The starting design was a 119-residue nanobody, with its three binding loops (CDRs) set against a largely helical patch of a PsbP C-terminal domain-containing protein from Candidatus Coatesbacteria.

Target sequence: MRKALLILSALVLAASATTTGGGATGPTFSATIGGVAVDVVLPNEDWSKGTVSLNKFTINGPSSVIITVTPLTSAVGLDTTDMDALCKDKLAEKANAATTGTKVVVDKNSAGVTYALRSYESGGNVYFVGVSGTGTCGVMFYAKVPTAQKTSVQNALKSILGVVALSK

Starting nanobody: QVQLVESGGGLVQAGGSLRLSCAASGSTFRIAFAGWYRQAPGKQRELVATIYSGGGAEYADSVKGRFTISRDNAKNTVYLQMNSLKPEDTAVYYCRHFVDSDGEYRFYWGQGTQVTVSS

Structure prediction before any mutation:
């Protein structure tokens, strides 16, 4: 029962977007940050929408995992090579380290979003940075988690980035 | 506005060296990452080297071991040291900076500098 199946509303059926990487359809929601509407499909019901403010929202996961999502104007209009370069730069900044990390994925999803995801392990933690953009808007996904959560968070981020839609 | 000016190109014999510079001027800003690209006549522009704000660098396979990218943040300048030059390195070289000005990021391109390597 608690499916995330929206009934409907109108078309919100956009909520019928499929998930990837996670298997069955998880909860869906939209949040607007920095004037960017972000349509999210979560991997499954263990994940949920967190807090939302004008310039940030969070996604909550198992074991107190938090993914932070913020606007990122530097992601606008980038091709896959440049998006991956931006991802490397933001990962180095978030990890405060001279690193390019490990590439998880660089691609363009069916909603027309170009994205890159990289990770870096240090000190018993894994830093994840995902960057996503269209020709008009962009966002960054960030998480720092204990290494024990690496696979779960990596799979969740691949699933989320693989179907996220952005509009402005 | 940020302006990028390349210098250091020219004519050199095979086996020689050149050092390209790309100086950025303008309002207060930080170079987040930068790269050198090159375009030979009749070919597509290709990435040669990238340097990131964390200090890491990456190179195209065709130049690894011969070219070194570096940056001097105090001078807002990015360099490409090119050693053991070959005729196939002949191209117009362009720098591109990804510039952060108070959280606003933009790409800027230089106008290009010619490198010609004679046999």
């Amino acid at each position: 029962m608690r499916k995330a199946l929206l009934i409907l509303s109108a078309l919100v059926l956009a909520a019928s977007a499929t998930t990837t990487g996670g298997g069955a359809t998880g909860p869906t929601f939209s949040a607007t940050i920095g004037g960017v509407a972000v349509d999210v499909v979560l991997p499954n019901e263990d994940w949920s929408k967190g807090t939302v403010s004008l310039n940030k929202f969070t996604i909550n996961g198992p074991s107190s995992v938090i993914i932070t999502v913020t606007p990122l104007t530097s992601a606008v209009g980038l091709d896959t090579t440049d998006m991956d370069a931006l991802c490397k730069d933001k990962l180095a900044e978030k990890a405060n380290a001279a690193t390019t990390g490990t590439k998880v994925v660089v691609d363009k999803n069916s909603a027309g979003v170009t994205y890159a995801l990289r990770s870096y392990e240090s000190g018993g933690n894994v830093y994840f940075v995902g960057v996503s953009g269209t020709g008009t808007c962009g966002v960054m996904f960030y998480a720092k988690v204990p290494t024990a959560q690496k696979t779960s968070v990596q799979n969740a981020l691949k699933s989320i980035l693989g179907v996220v839609a952005l509009s402005k | 506005q940020v302006q990028l000016v390349e210098s250091g190109g020219g004519l050199v014999q095979a086996g020689g060296s050149l050092r390209l510079s790309c100086a950025a001027s303008g309002s207060t800003f930080r170079i987040a990452f930068a790269g050198w690209y090159r375009q030979a006549p009749g070919k597509q522009r290709e990435l040669v080297a990238t340097i990131y704000s964390g200090g890491g660098a990456e190179y195209a396979d065709s130049v690894k071991g011969r070219f070194t990218i570096s940056r001097d943040n105090a001078k807002n300048t990015v360099y490409l040291q090119m050693n053991s030059l070959k005729p196939e390195d002949t191209a117009v070289y362009y720098c591109r900076h990804f510039v952060d000005s108070d959280g606003e990021y933009r790409f800027y391109w230089g106008q290009g500098t010619q490198v010609t390597v004679s046999s």

All structures and outcomes here came from computation, so every statement about binding is a prediction, not a measurement. Numbering runs sequentially along each chain, without an antibody scheme.

The binder's Phe33 and Tyr52 lay against the target helix around Ala85, flanked by salt bridges from binder Glu58 to target Lys88 and binder Arg96 to target Asp82. CDR3 aromatics reached toward target Ser74 and Leu78. Each round placed substitutions in the template, the best binder so far.

## Round 1: Positions 32, 52, 54 and 107

In p.Ala32Ser/p.Tyr52Leu/p.Gly54Tyr/p.Phe107His, the replaced Tyr52 had hydrogen-bonded to target Lys88 and Phe107 had rested on target Leu78 and Asp82, while Ala32 and Gly54 only grazed the surface. Carrying these, the binder was predicted to be weaker than the template. No reliable pose emerged, perhaps because two aromatic contacts were altered together.

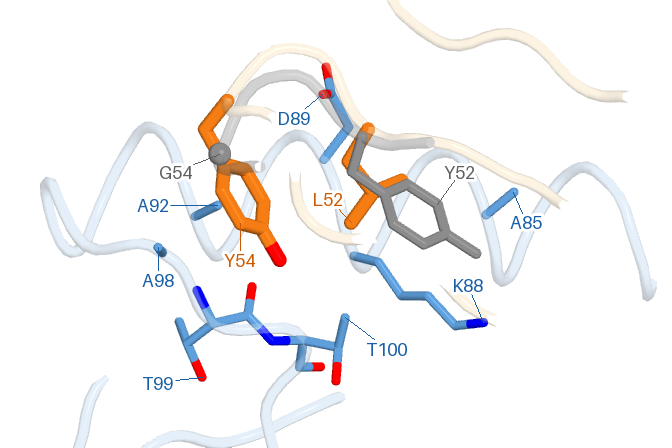
Binder p.Tyr52Leu and p.Gly54Tyr near target Lys88 and Ala92, with old side chains gray, new ones orange and target residues blue. The close-ups each come from a single predicted structure, whose polar contacts are dashed; some don't hold up in repeat predictions, and the text doesn't count them.

## Round 2: Position 53

The substitution p.Ser53Thr replaced a CDR2 serine that hydrogen-bonded to target Asp89 through both backbone and side chain. With it in place, predicted binding was weaker, and the placement became uncertain. Threonine retains a hydroxyl, but its branching may have disturbed those bonds in this setting.

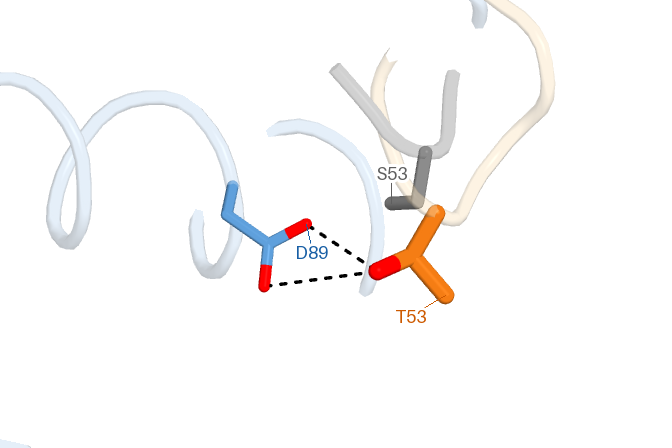
Binder p.Ser53Thr beside target Asp89.

## Round 3: Position 105

In CDR3, p.Tyr105His replaced a ring that touched target Ser74 and hydrogen-bonded to target Lys90. This variant was predicted to bind far more strongly and became the template. His105 made no steady contact, but binder Asp100 gained a salt bridge to Lys90. The smaller ring may have let the loop rearrange, making the benefit indirect.

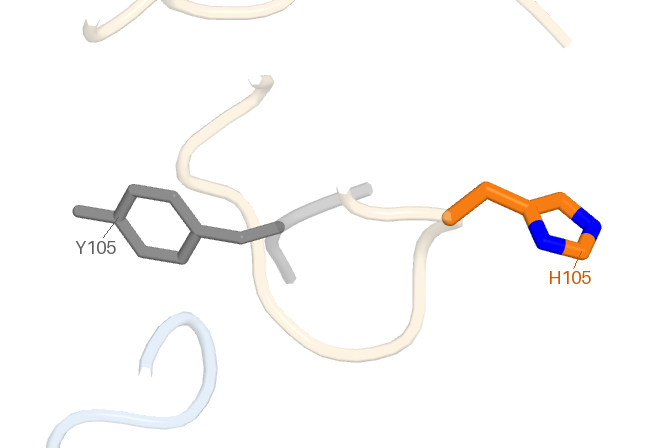
Binder p.Tyr105His, with the old binder laid onto the new pose and no target residue close enough to draw.

## Round 4: Positions 33 and 52 to 54

The set p.Phe33Tyr/p.Tyr52Asn/p.Ser53Asn/p.Gly54Lys changed both rings over target Ala85, the serine bonded to target Asp89, and the glycine skimming target Ala92. Once it was introduced, the binder became much weaker in the prediction. It had no dependable pose, possibly because polar groups suited the nonpolar patch at target Ala85 and Leu86 poorly.

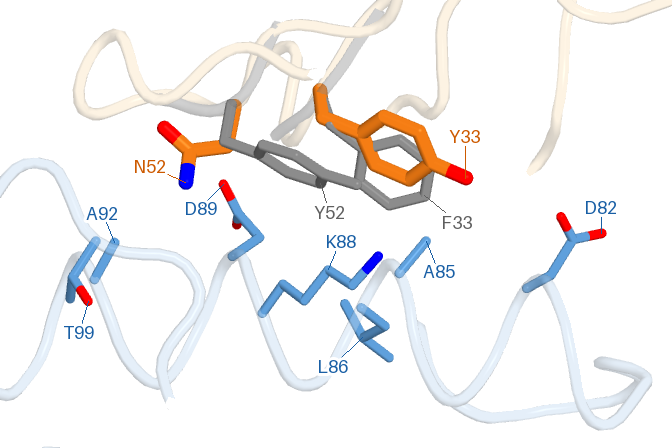
Binder p.Tyr52Asn and p.Phe33Tyr, laid onto the earlier pose, near target Ala85, Leu86 and Lys88.

## Round 5: Positions 30, 52, 98 and 100

Before p.Arg30Tyr/p.Tyr52Leu/p.Phe98Tyr/p.Asp100Glu, Arg30 and Asp100 paired with target Asp89 and Lys90 respectively, Tyr52 covered the helix, and Phe98 touched target Ser74. The combination seemed to hurt predicted binding badly, and no convincing complex formed. Leucine at 52 was again a suspect, though never tested alone.

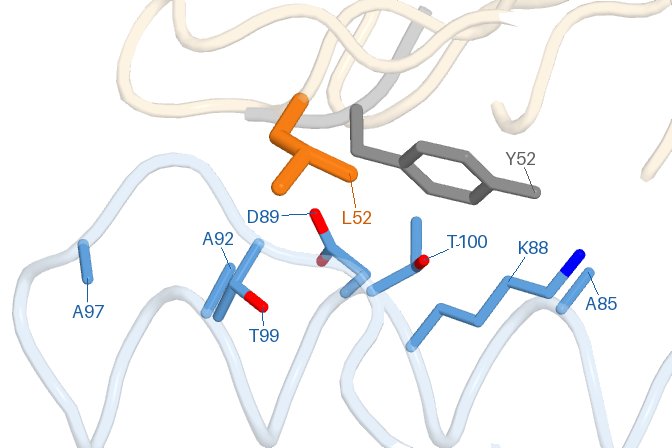
Binder p.Tyr52Leu near target Ala85, Lys88 and Thr100.

## Round 6: Positions 30, 32, 102 and 106

In p.Arg30Lys/p.Ala32Trp/p.Asp102Arg/p.Arg106Glu, the old Arg30 had paired with target Asp89 and Ala32 had brushed it; the other two lacked steady contacts. Carrying these, the binder was expected to be far weaker. Its pose was unresolved, so crowding by tryptophan and the two charge reversals remained only possible causes.

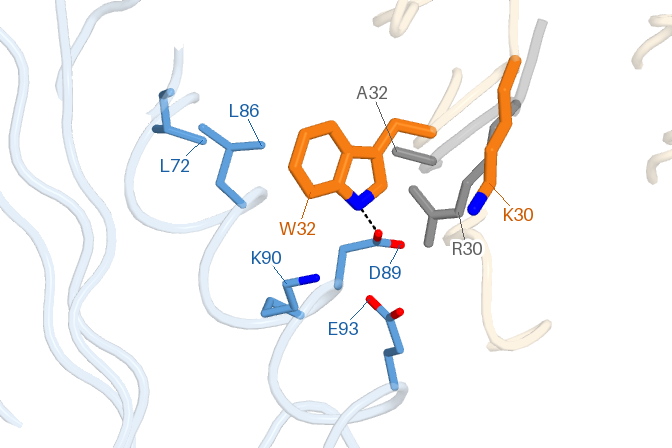
Binder p.Ala32Trp and p.Arg30Lys near target Asp89, Lys90 and Glu93.

## Round 7: Positions 52, 53, 58 and 107

The set p.Tyr52Glu/p.Ser53Lys/p.Glu58Ile/p.Phe107Gly replaced two residues contacting target Lys88, the serine at target Asp89, and the ring on target Leu78. With it in place, modelled binding was far weaker, without a trustworthy pose. Giving up two rings and an established salt bridge probably removed too much support.

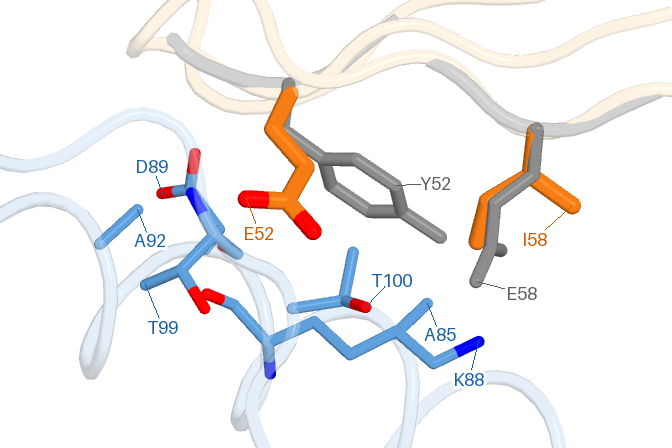
Binder p.Glu58Ile and p.Tyr52Glu, laid onto the earlier pose, near target Lys88 and Thr100.

## Round 8: Position 53

With p.Ser53Tyr, a large ring replaced the serine hydrogen-bonded to target Asp89. This variant was predicted to be a far weaker binder and could not be placed reliably. In this template, the serine's bonding may have been hard to spare.

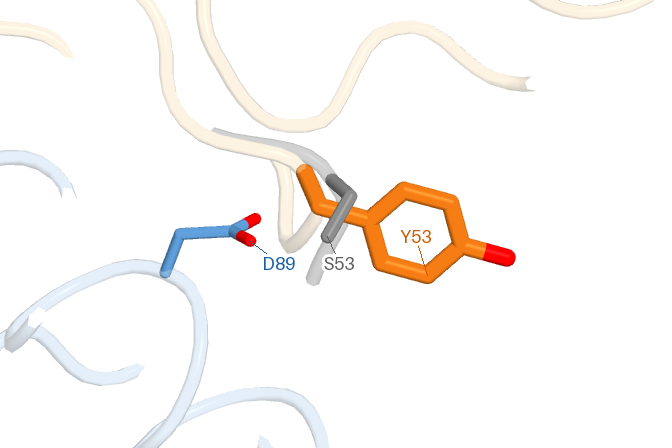
Binder p.Ser53Tyr beside target Asp89.

## Round 9: Positions 33, 52, 96 and 102

The substitutions p.Phe33Glu/p.Tyr52Phe/p.Arg96Leu/p.Asp102Ile affected both rings on the helix, the arginine paired with target Asp82, and a noncontacting aspartate. Once they were introduced, the binder became far weaker in the model, with no settled pose. Plausibly, acid beside target Leu86 and Asp89 was unfavorable, and leucine could not replace the salt bridge.

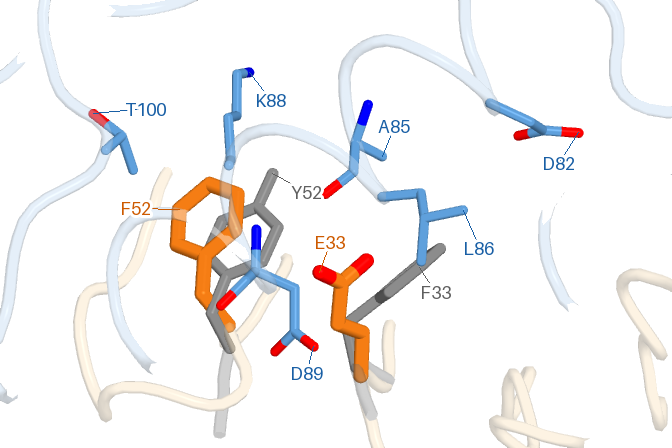
Binder p.Phe33Glu and p.Tyr52Phe, laid onto the earlier pose, near target Ala85, Leu86 and Asp89.

## Round 10: Positions 30, 99, 100 and 106

In p.Arg30Thr/p.Val99Ile/p.Asp100Glu/p.Arg106Asn, only the old Arg30 and Asp100 had steady partners, target Asp89 and Lys90. The set seemed to hurt predicted binding. Glu100 kept the bridge to Lys90, whereas Thr30, Ile99 and Asn106 made no lasting contact. Losing Arg30's charge pairing was the most visible explanation, though it was not isolated.

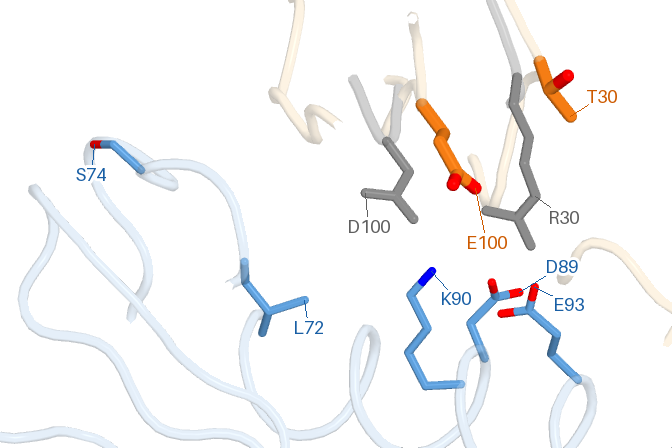
Binder p.Asp100Glu and p.Arg30Thr near target Asp89 and Lys90.

## Round 11: Positions 53, 54, 56 and 102

The set p.Ser53Tyr/p.Gly54Arg/p.Gly56Thr/p.Asp102Asn replaced the serine at target Asp89, two glycines skimming target Ala98, and a noncontacting aspartate. Carrying it, the binder was predicted to be far stronger, and it became the template.

Arg54 lay along target Ala92, Asn96, Ala97 and Ala98, hydrogen-bonding to Asn96 and the Ala92 backbone. Thr56 met target Thr100, Tyr53 only grazed Asp89, and Asn102 stayed free. The new reach into the loop beyond the helix may explain why Tyr53, costly alone, was tolerated here.

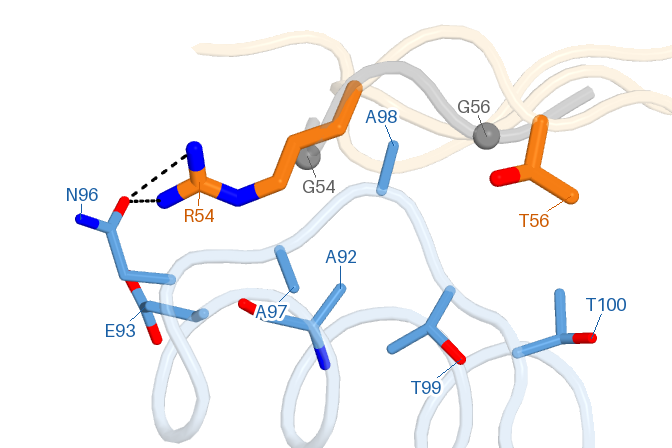
Binder p.Gly54Arg and p.Gly56Thr near target Ala92, Asn96 and Thr100.

## Round 12: Positions 28, 32, 56 and 105

Before p.Thr28Ile/p.Ala32Glu/p.Thr56Ala/p.His105Tyr, Thr28 had no steady contact, Ala32 brushed target Asp89, Thr56 touched target Thr100, and His105 had come to rest on target Ser74. With these in place, predicted binding was stronger, and all four were carried forward.

Glu32 bridged to target Lys90, despite nearby target Asp89 and Glu93, while binder Arg30 switched from Asp89 to Glu93. Ala56 nestled against target Ala98 and Thr99 as Arg54 drew away from Ala97 and Ala98. Tyr105 touched Ser74, and Ile28 stayed free. The new charge network may have helped, and tyrosine's return suggested that histidine's earlier advantage depended on context.

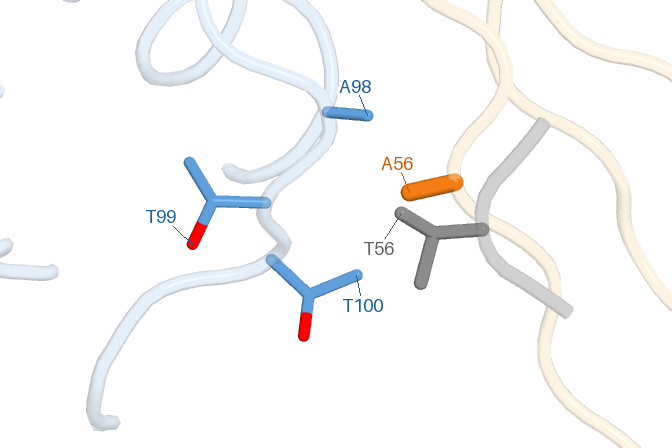
Binder p.Thr56Ala near target Ala98, Thr99 and Thr100.

## Round 13: Position 54

The substitution p.Arg54Gly removed the side chain that lay on target Ala92 and hydrogen-bonded to target Asn96. This variant was predicted to bind more weakly. Glycine merely skimmed target Ala97 and Ala98, supporting the inference that arginine's length and hydrogen bonding contributed in their own right.

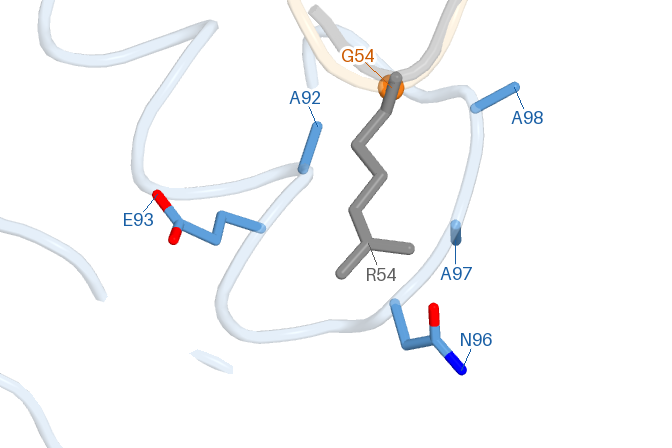
Binder p.Arg54Gly near target Ala92 and Asn96.

## Round 14: Position 102

In CDR3, p.Asn102Asp restored a charge where asparagine had no steady contact. Once it was introduced, the binder became neither tighter nor weaker in the prediction, and the template kept Asn102. Aspartate also made no contact, which probably explained the indifference.

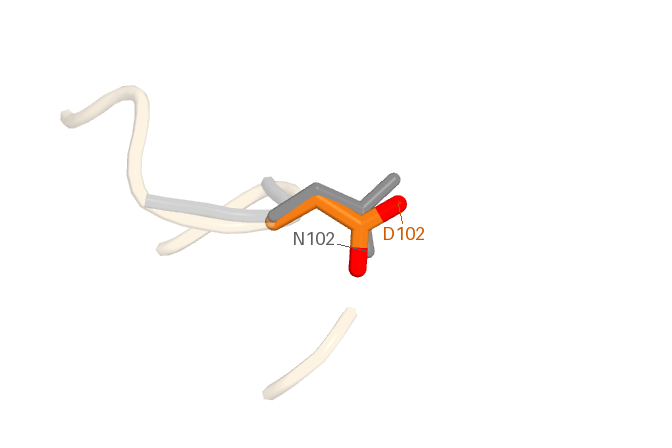
Binder p.Asn102Asp, with no target residue close enough to draw.

## Round 15: Positions 32, 96, 98 and 107

The set p.Glu32Met/p.Arg96Lys/p.Phe98Tyr/p.Phe107Leu replaced the partners of target Lys90 and Asp82 and two rings on target Leu78. It seemed to hurt predicted binding. Lys96 kept the Asp82 bridge and Tyr98 added a hydrogen bond to the target Ser74 backbone. However, Met32 formed no bridge, Leu107 missed Leu78, and binder Arg30 lost target Glu93; these losses probably outweighed the gain.

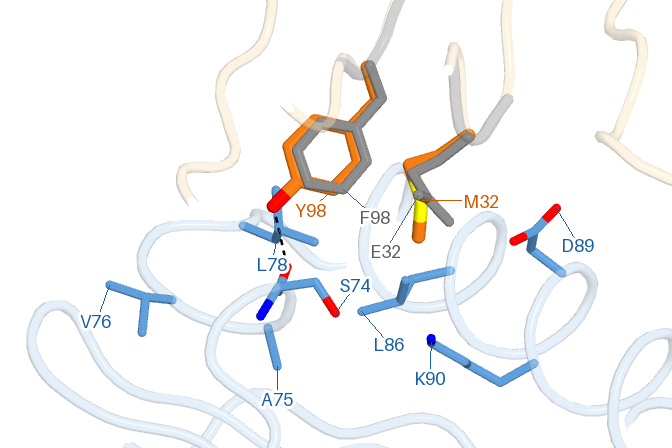
Binder p.Phe98Tyr and p.Glu32Met near target Ser74, Leu78 and Lys90.

## Round 16: Position 56

With p.Ala56Lys, a long, charged side chain replaced the methyl against target Ala98 and Thr99. Carrying it, the binder was expected to be weaker. Lysine kept both contacts and added target Thr100, so the contacts did not explain the decline. Its charge, lacking an acidic partner, may have been a burden.

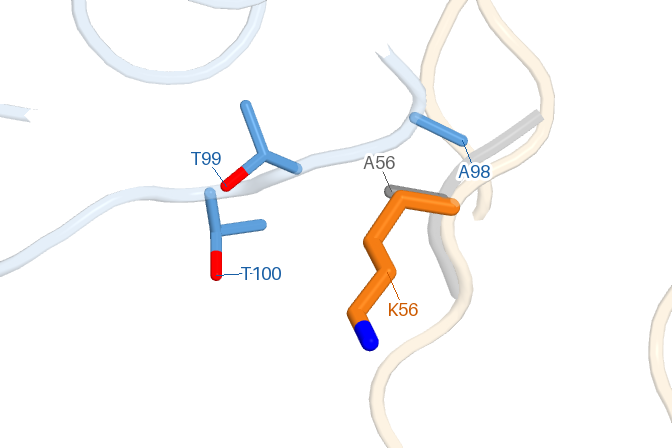
Binder p.Ala56Lys near target Ala98, Thr99 and Thr100.

## Round 17: Position 52

The substitution p.Tyr52Arg replaced the ring spanning target Ala85, Lys88, Asp89 and Thr100. With it in place, predicted binding was far weaker, and no credible pose remained. Arginine probably could not reproduce the ring's fit, and may have been repelled by Lys88.

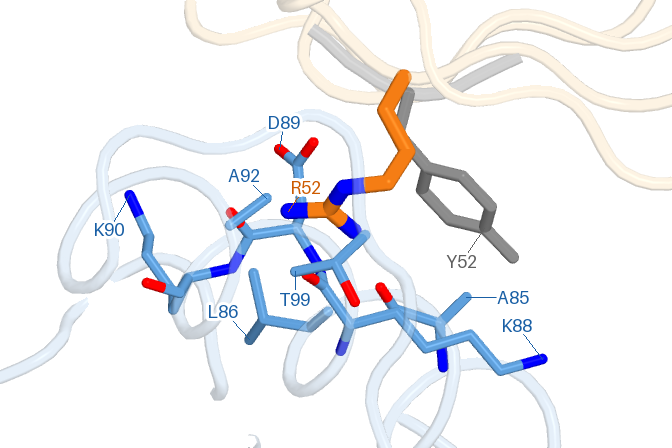
Binder p.Tyr52Arg, laid onto the earlier pose, near target Ala85, Lys88 and Asp89.

## Round 18: Positions 33, 58, 96 and 105

The set p.Phe33Leu/p.Glu58Arg/p.Arg96Gln/p.Tyr105Asp replaced rings on target Leu86 and Ser74 and the partners of target Lys88 and Asp82. This variant was predicted to be a far weaker binder, with no reliable placement. Removing two salt bridges and pointing a positive charge toward Lys88 were plausible causes.

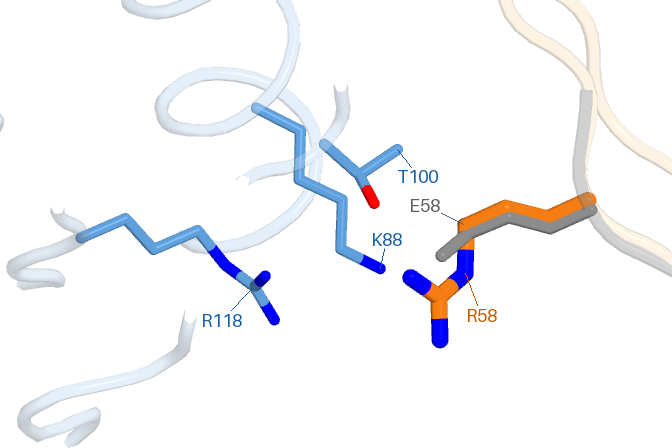
Binder p.Glu58Arg, laid onto the earlier pose, near target Lys88, Thr100 and Arg118.

## The resulting design

The best design was the round 12 template, with a confidently modelled interface and far stronger predicted binding than the start. Its net changes were p.Thr28Ile/p.Ala32Glu/p.Ser53Tyr/p.Gly54Arg/p.Gly56Ala/p.Asp102Asn.

Final nanobody: QVQLVESGGGLVQAGGSLRLSCAASGSIFRIEFAGWYRQAPGKQRELVATIYYRGAAEYADSVKGRFTISRDNAKNTVYLQMNSLKPEDTAVYYCRHFVDSNGEYRFYWGQGTQVTVSS

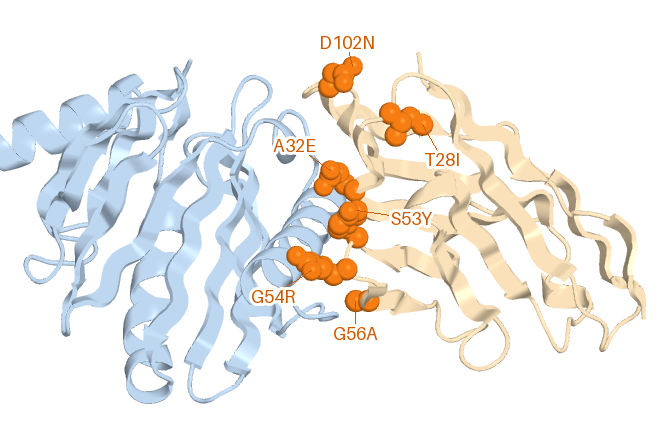
The final complex, with the target pale blue, the binder pale orange and side chains that differ from the start as orange spheres.

The predictions favored an aromatic center: binder Phe33 and Tyr52 on the target helix around Ala85, with Phe98, Tyr105 and Phe107 covering target Ser74 and Leu78. Around it they favored complementary charges, pairing binder Arg30, Glu32, Glu58 and Arg96 with target Glu93, Lys90, Lys88 and Asp82 respectively. Most of this evidence came from grouped substitutions. Single substitutions supported tyrosine over arginine at binder position 52, arginine over glycine at 54, reaching target Asn96, and alanine over lysine at 56, while position 102 accepted asparagine or aspartate.

The predictions argued against trading the central rings for small or charged residues, breaking the salt bridges, or replacing binder Ser53 without accompanying changes in CDR2.